Interviewer: The target is a HEAT repeat domain-containing protein from Micromonosporaceae: MLRNAQGDYARSLKLMRDKDPQLSEDGFHLLTLIAADHIDELIQEYRRDGPHRYWLLELIAGAGSPRAFDVLAEALDHEEESYRSRAEGGLRALDTKEARRLLFERGRRTR

The starting binder is an antibody Fv: VH: QVQLQQSGAELVKPGASVKLSCKASGYDITKYRLYWVKQRPGQGLEWIGEIHTVLNIRNFNEKFKSKATLTVDKSSSTAYMQLSSLTSEDSAVYYCTRGMGLGYWGQGTLVTVSA VL: DIQMTQSPASLSVSVGETVTITCRASENIEDSLAWYQQKQGKSPQLLVYAADSLKDGVPSRFSGSGSGTQYSLKINSLQSEDFGSYYCQHYVFGLLTFGGGTKLEIK

Here is the predicted structure of the unmutated complex.
């Protein structure tokens, strides 16, 4: 099977969705390498609320893209601590004025 | 072939710390999550946490956030878990395992905490 | 966290009997469920992934089933080497959790 830049995302996502968890993790690893280039596609996939949603949040948070601000801000209110922690990490990595302000205010309000 | 070789048994006193090792061979330890699992004698399996080196991720079971510290040394292909402020509740076998299907397990390290 | 409730906690059975072990998740895990066998003094070994897919080399007397929040492992015609403990585990994101385990003792 031959690879190109467009095929790398689609193939890697399909692999991450494989029933076999070993192959699924291989797909996740491949997506970590291209996450910034495919941030909008990752956000769209995250919002479909599938079984790999947390891994998609990890990919989004790790990409370092300002386009992720809204989805990361939303995840700060997630019921699961893992999602809140990953969103906080992603927002800190963005390090924009808006991200810093949001984290400061949320820390004062929700603790 | 993937192998995870864990360090030997530990006998320690309450209040001490212990550092357990898990040496990976047959793959790049930085590319895949490594999980740590606790099993008390006669009890079930309990997830402690996970580490992903490339993504700089460390996720923990809430119960273990202040108990366990996870690190990886890339040059030796070895993962470490440090357990602090040991009590009798920490006496257990500790496993490292690779991958979400947990198809590759270390042989386990027995930690005995005894006054 | 997703809670996994496994039953029964223990079971005494004879060789040749059929055994069913159940696992309930606190929310829909969409078939992202694995079953493990752990023999005395050994590490756990994967039997089933994706709820119903047998790992290569696992005997066909083992079968997994279920969907949503309810899952089962069935062992047909139990053999003496099947003695040990069995665990369910979901592998959907973040905080992995194991079921409480089922100790299978041969009468």
């Amino acid at each position: 099977m031959l690879r190109n830049a467009q095929g790398d995302y689609a193939r890697s996502l399909k692999l991450m969705r494989d029933k076999d968890p070993q192959l699924s993790e291989d797909g996740f690893h491949l997506l970590t390498l291209i996450a910034a280039d495919h941030i909008d596609e990752l956000i769209q996939e995250y919002r479909r609320d599938g079984p790999h949603r947390y891994w998609l949040l990890e990919l989004i948070a790790g990409a370092g893209s300002p386009r992720a601000f809204d989805v990361l801000a939303e995840a700060l209110d997630h019921e699961e601590e893992s999602y809140r922690s990953r969103a906080e990490g992603g927002l800190r990595a963005l390090d924009t004025k808006e991200a810093r302000r949001l984290l400061f205010e949320r820390g004062r309000r929700t603790r | 072939q993937v192998q995870l070789q864990q360090s030997g048994a530990e006998l320690v006193k309450p209040g001490a710390s212990v550092k357990l090792s898990c040496k990976a061979s047959g793959y790049d330890i930085t590319k895949y999550r490594l999980y740590w699992v606790k099993q008390r004698p006669g009890q079930g399996l309990e997830w402690i946490g996970e580490i992903h080196t490339v993504l700089n991720i460390r996720n923990f079971n809430e119960k273990f956030k202040s108990k366990a510290t996870l690190t990886v040394d890339k040059s030796s292909s070895t993962a470490y878990m440090q357990l602090s402020s040991l009590t009798s509740e920490d006496s257990a076998v500790y496993y490292c395992t690779r991958g979400m299907g947990l198809g590759y397990w270390g042989q386990g390290t027995l930690v005995t905490v005894s006054a | 966290d997703i809670q996994m409730t496994q039953s029964p906690a223990s079971l005494s059975v004879s060789v040749g009997e059929t055994v069913t072990i159940t696992c309930r998740a606190s929310e829909n895990i969409e078939d992202s469920l694995a079953w493990y066998q752990q023999k005395q003094g050994k590490s756990p070994q994967l039997l089933v992934y994706a709820a119903d897919s047998l790992k290569d080399g696992v005997p066909s007397r083992f079968s997994g089933s279920g969907s949503g929040t309810q899952y089962s492992l069935k062992i047909n015609s139990l053999q003496s080497e099947d003695f040990g403990s069995y665990y369910c585990q979901h592998y959907v994101f973040g905080l992995l959790t194991f079921g409480g385990g089922t100790k299978l003792e041969i009468k």

Where do they meet?

Designer: On a mostly helical surface, where target Phe28 and Trp55 offer aromatic packing among acidic Glu25, Asp26 and Glu58. The light chain reaches target Lys19, Pro21 and Pro51. Binder residues carry H: or L: for the heavy or light chain, each numbered sequentially; unprefixed residues are the target's. Every structure and binding outcome here comes from computation rather than experiment.

Interviewer: Trial 1 changes H:tyrosine 32 to arginine. Is this predicted to be the better binder?

Designer: Yes, predicted better, and it becomes the working design. This CDR-H1 position still packs against Glu25, while its hydrogen bond to Asp26 becomes a salt bridge. Positive charge plausibly suits that acidic patch.

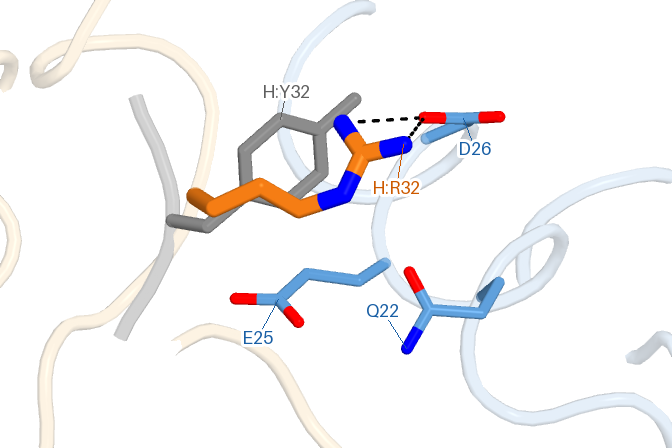
H:tyrosine 32 to arginine near Gln22, Glu25 and Asp26, with the old side chain gray, the new orange and target residues blue. Only one of the repeated predictions is pictured each time, with dashes for its possible hydrogen bonds; the text goes by what most predictions agree on, which may be fewer bonds.

Interviewer: Does H:arginine 33 to tyrosine make the binder weaker?

Designer: Yes, far weaker in prediction, so arginine stays. In CDR-H1, it touches Phe28 and Trp55, pairs with Glu58 and hydrogen-bonds through its backbone to Glu25. The tyrosine variant has no reliable placement, so blaming the lost charge is an inference.

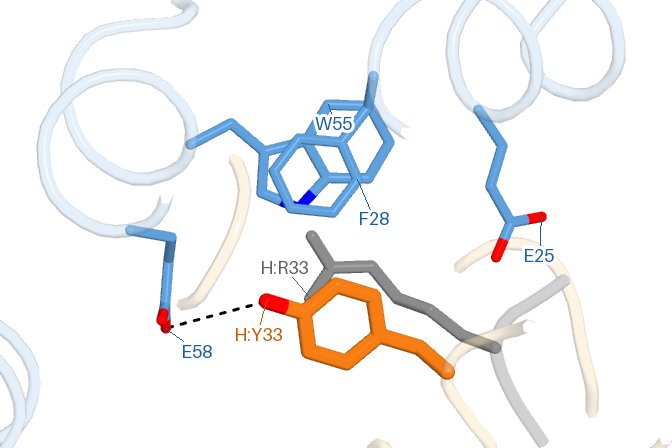
H:arginine 33 to tyrosine, with target Glu25, Phe28, Trp55 and Glu58.

Interviewer: Would L:tyrosine 49 to aspartate mature affinity?

Designer: No, it sharply erodes predicted affinity and is dropped. This framework position keeps Pro21 but loses Asp20, and some CDR-H1 packing disappears. Aspartate offers less surface and may repel Asp20.

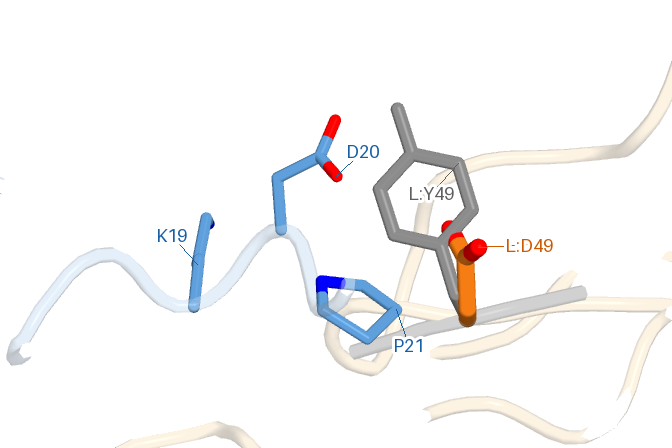
L:tyrosine 49 to aspartate, with target Lys19, Asp20 and Pro21.

Interviewer: Is H:arginine 58 to glycine affinity-enhancing, affinity-reducing or neutral?

Designer: Predicted affinity-reducing, so it is discarded. Its backbone hydrogen bond to Arg86 survives, but neighbouring H:Asn59 trades bonds to Glu58 and Arg86 for Ser82. Glycine may loosen CDR-H2.

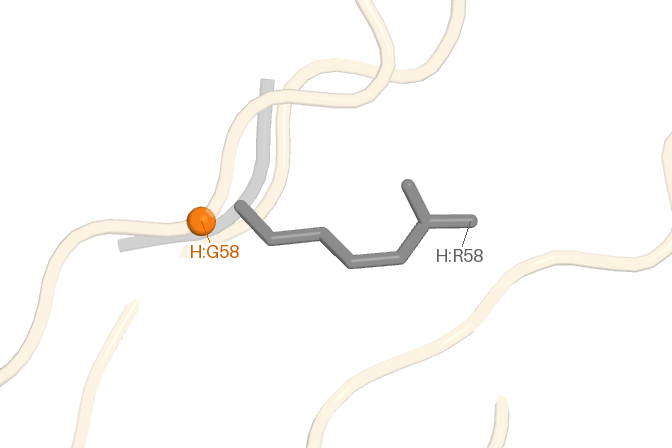
H:arginine 58 to glycine, with no target residue near enough to draw.

Interviewer: Are H:arginine 33 to lysine and L:glutamate 30 to glycine together predicted to bind better?

Designer: No, predicted far worse; neither stays. Lysine keeps the Glu58 salt bridge but loses Glu25 and Trp55. In CDR-L1, glycine gives up a marginal touch on Pro51. Charge alone seems insufficient at H:33, though either change could contribute.

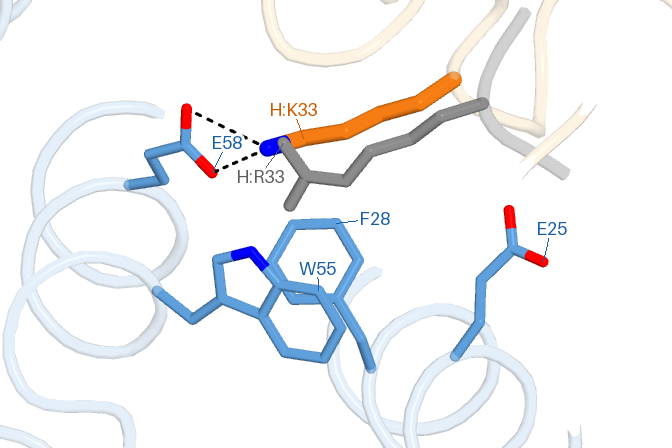
H:arginine 33 to lysine, with target Glu25, Phe28, Trp55 and Glu58.

Interviewer: Do H:arginine 32 to tryptophan and L:tyrosine 49 to arginine weaken binding?

Designer: Yes, modelled binding is far weaker, and both are dropped. Tryptophan reaches His29 but sacrifices the Asp26 salt bridge, while L:Arg49 loses contact with Asp20. H:Arg33 also lets go of Glu25. The two effects cannot be separated.

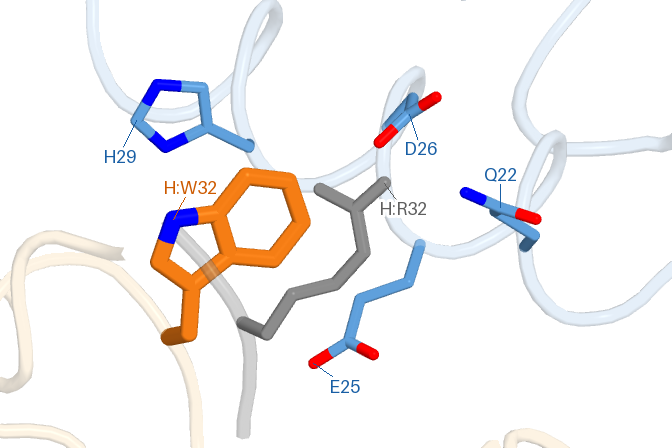
H:arginine 32 to tryptophan, with target Gln22, Glu25, Asp26 and His29.

Interviewer: Would H:arginine 33 to glutamine with H:histidine 52 to asparagine mature affinity?

Designer: No, predicted affinity falls steeply, so the working design stands. Uncharged glutamine loses the Glu58 salt bridge and only grazes Glu25, Phe28 and Trp55. Asparagine in CDR-H2 loses histidine's packing against Phe28, and the binder shifts, perhaps for lack of these anchors.

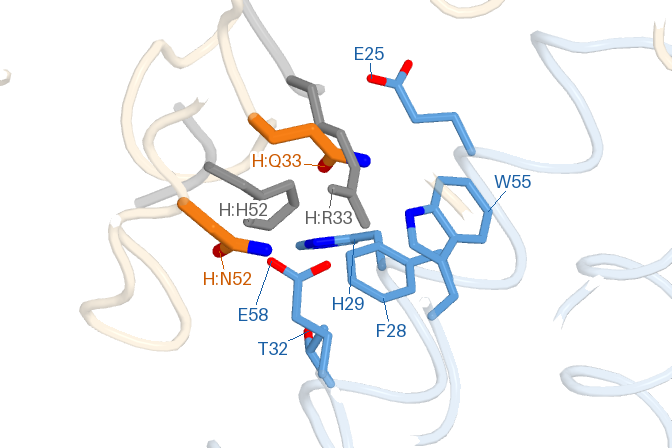
H:arginine 33 to glutamine and H:histidine 52 to asparagine, with target Glu25, Phe28, Trp55 and Glu58.

Interviewer: Do L:glutamate 30 to tyrosine and L:phenylalanine 93 to alanine give a better predicted binder?

Designer: Yes, predicted better, and both join the working design. Where glutamate only brushes Pro51, tyrosine lies against Asp49, Gly50 and Pro51 and hydrogen-bonds to Asp49. In CDR-L3, phenylalanine has no consistent contact going into this trial, whereas alanine touches Trp55 and bonds backbone to backbone with Pro51. Less bulk may allow a closer approach, but neither change is isolated.

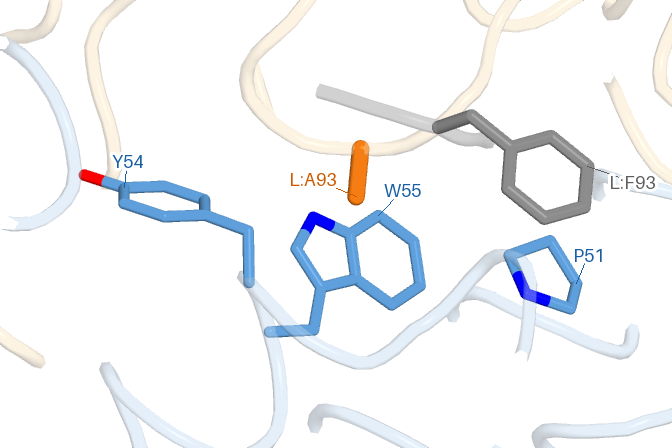
L:phenylalanine 93 to alanine, with target Pro51, Tyr54 and Trp55.

Interviewer: How would you classify H:asparagine 59 to aspartate with H:tyrosine 104 to methionine?

Designer: Predicted affinity-reducing; neither is kept. Aspartate gains a salt bridge to Arg86, but replaces the Glu58 hydrogen bond with a like-charge encounter that may outweigh it. Methionine in CDR-H3 loses a faint contact with Gln22.

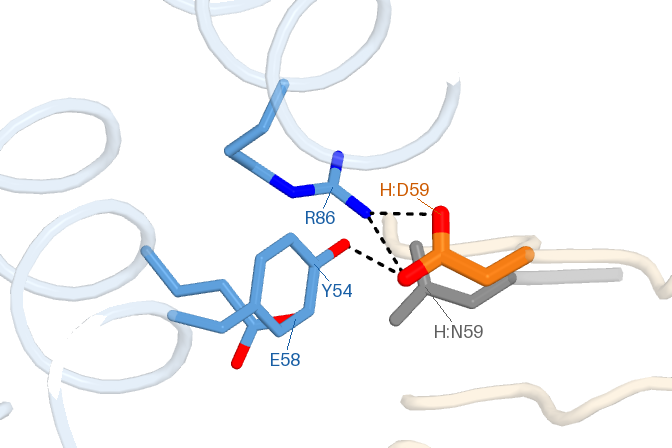
H:asparagine 59 to aspartate, with target Tyr54, Glu58 and Arg86.

Interviewer: Do H:asparagine 59 to glutamine and L:alanine 50 to glycine weaken binding?

Designer: Yes, it is predicted weaker, so both are discarded. The longer amide keeps Tyr54 and reaches Ser82 but misses Glu58. Glycine in CDR-L2 nearly loses alanine's contact with Lys19. H:Arg33 and H:His52 also leave Phe28, which may add to the cost.

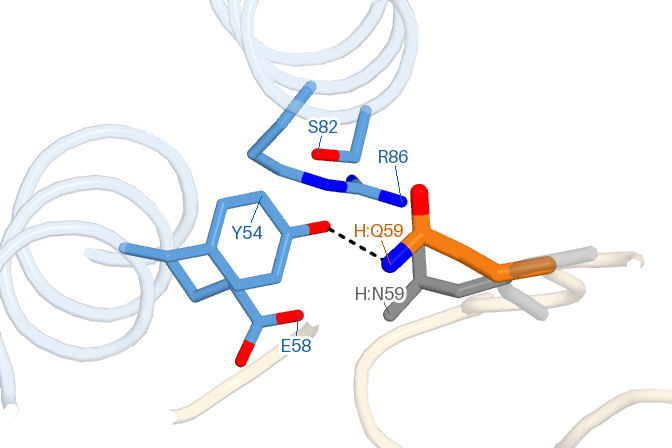
H:asparagine 59 to glutamine, with target Tyr54, Glu58, Ser82 and Arg86.

Interviewer: Would H:lysine 31 to asparagine with L:alanine 93 to tyrosine mature affinity?

Designer: No, the pair erodes computed affinity and is dropped. Asparagine in CDR-H1 keeps His29 and adds a backbone hydrogen bond to it. Tyrosine retains the Pro51 bond but loses Trp55, and L:Tyr30 loses its Asp49 bond and Gly50 packing. The bigger ring may disturb the light chain's fit.

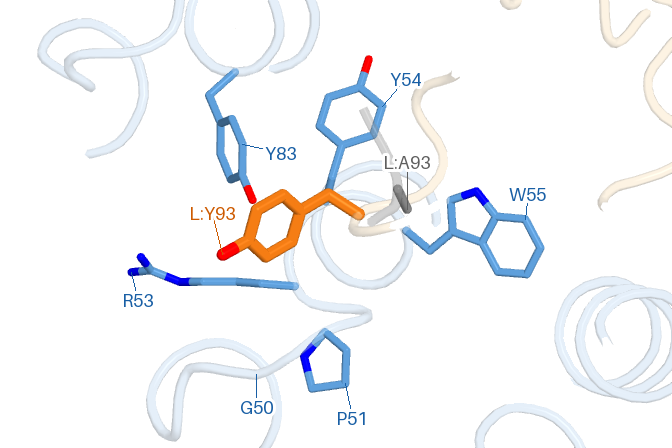
L:alanine 93 to tyrosine, with target Gly50, Pro51, Tyr54 and Trp55.

Interviewer: How would you classify H:methionine 100 to tryptophan with L:tyrosine 91 to asparagine?

Designer: Predicted affinity-enhancing, and both enter the working design. Methionine in CDR-H3 touches only Trp55; tryptophan also spans Pro21, Ser24, Glu25 and Phe28, with a backbone hydrogen bond to Glu25. In CDR-L3, L:91 moves from Pro21 to Trp55. The smaller asparagine may make room for the indole, so credit goes to the pair.

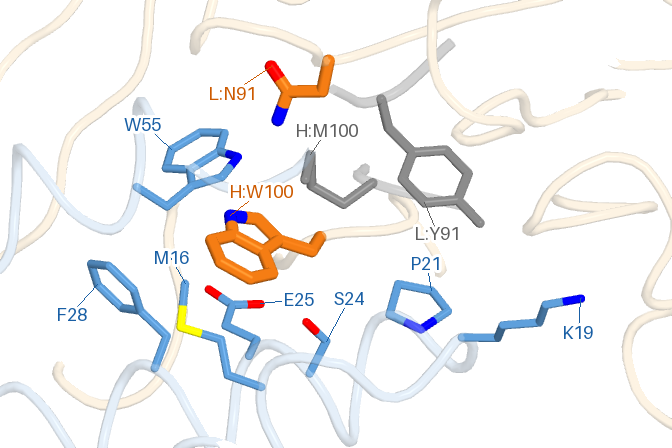
H:methionine 100 to tryptophan and L:tyrosine 91 to asparagine, with target Pro21, Ser24, Glu25, Phe28 and Trp55.

Interviewer: Are H:leucine 55 to phenylalanine and L:tyrosine 49 to phenylalanine predicted to improve binding?

Designer: No, predicted comparable, so neither is adopted. In CDR-H2, H:55 trades Phe28 for Leu59 and Gly62. L:Phe49 keeps Lys19, Asp20 and Pro21, suggesting that the ring matters more than the hydroxyl.

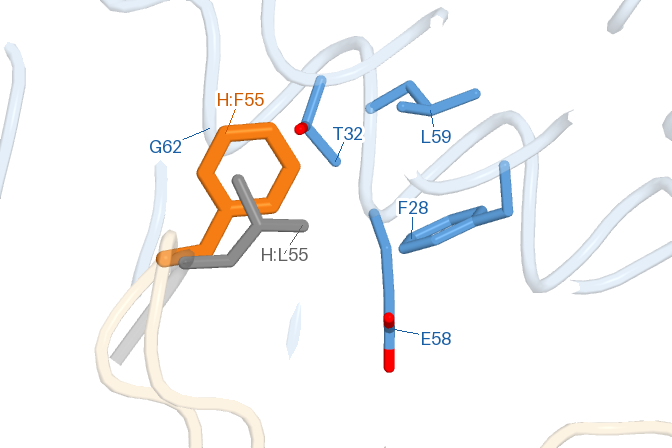
H:leucine 55 to phenylalanine, with target Phe28, Thr32, Glu58, Leu59 and Gly62.

Interviewer: Do H:arginine 32 to asparagine and L:alanine 50 to tyrosine weaken binding?

Designer: No, predicted binding is about unchanged, and the working design stands. Asparagine replaces salt bridges to Glu25 and Asp26 with a hydrogen bond to Glu25, while tyrosine touches Lys19 as alanine does. A neutral polar contact may suffice, or tyrosine may offset a loss.

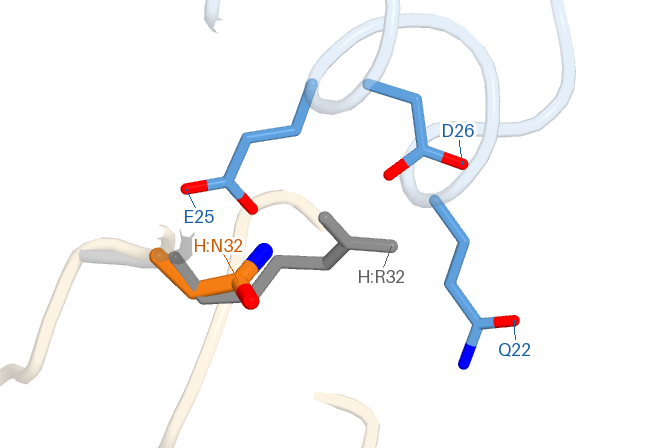
H:arginine 32 to asparagine, with target Gln22, Glu25 and Asp26.

Interviewer: Would H:histidine 52 to arginine with H:tyrosine 104 to tryptophan mature affinity?

Designer: No, predicted affinity stays about flat; neither is kept. Arginine retains Phe28, hydrogen-bonds to Thr32 and pairs with Glu58, while tryptophan firms up the Gln22 contact. H:Leu55 loses Phe28, but the contacts do not really explain the lack of gain.

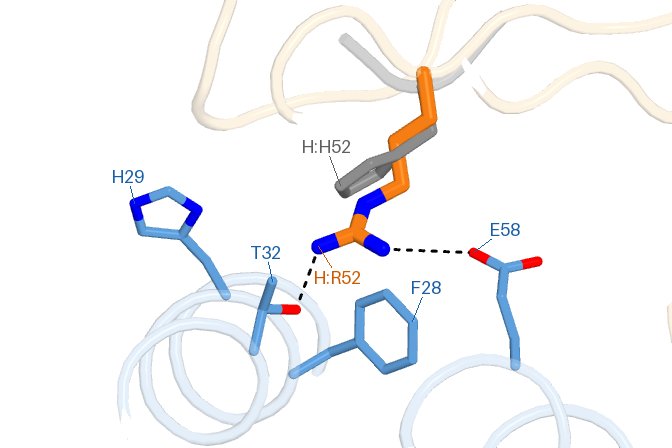
H:histidine 52 to arginine, with target Phe28, His29, Thr32 and Glu58.

Interviewer: How would you classify H:arginine 33 to tyrosine with H:tryptophan 100 to phenylalanine?

Designer: Strongly affinity-reducing in prediction, so both are dropped. Phenylalanine keeps tryptophan's partners, while tyrosine replaces the Glu58 salt bridge with a hydrogen bond. Losing arginine is the likelier cause, since that change alone fares far worse in trial 2.

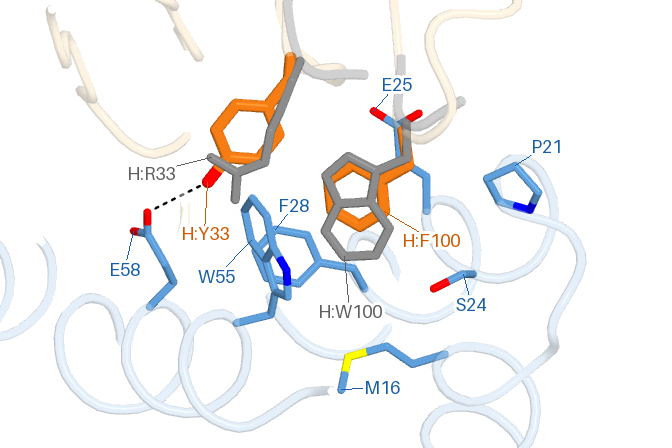
H:tryptophan 100 to phenylalanine and H:arginine 33 to tyrosine, with target Pro21, Glu25, Phe28, Trp55 and Glu58.

Interviewer: Which design is best overall?

Designer: The one from trial 12, carrying H:Arg32, H:Trp100, L:Tyr30, L:Asn91 and L:Ala93, and predicted to bind far better than the start, with a confidently modelled interface: VH: QVQLQQSGAELVKPGASVKLSCKASGYDITKRRLYWVKQRPGQGLEWIGEIHTVLNIRNFNEKFKSKATLTVDKSSSTAYMQLSSLTSEDSAVYYCTRGWGLGYWGQGTLVTVSA VL: DIQMTQSPASLSVSVGETVTITCRASENIYDSLAWYQQKQGKSPQLLVYAADSLKDGVPSRFSGSGSGTQYSLKINSLQSEDFGSYYCQHNVAGLLTFGGGTKLEIK

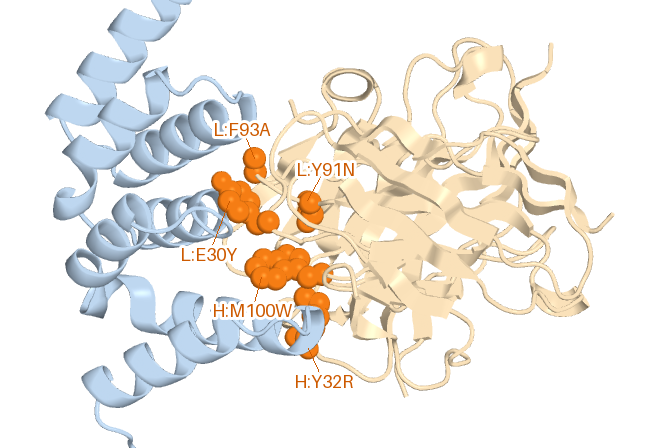
The final complex, with the target pale blue, the binder pale orange and side chains that differ from the start as orange spheres.

Interviewer: What does this target want from a binder?

Designer: The predictions most clearly favor arginine at H:33, linking Glu25, Trp55 and Glu58; every variant replacing it fares far worse. They also favor a polar hydrogen-bond donor such as arginine at H:32, facing Glu25 and Asp26, and an aromatic ring at L:49 against Asp20 and Pro21.

On evidence from paired changes, they favor a broad aromatic at H:100 with a smaller residue at L:91, tyrosine at L:30 with alanine at L:93 around the Pro51 loop, and asparagine at H:59 for Tyr54 and Glu58. They argue against charge at L:49, glycine at H:58 and, less certainly, an acid or longer amide at H:59 or bulk at L:93. Extra contacts alone do not guarantee better predicted binding.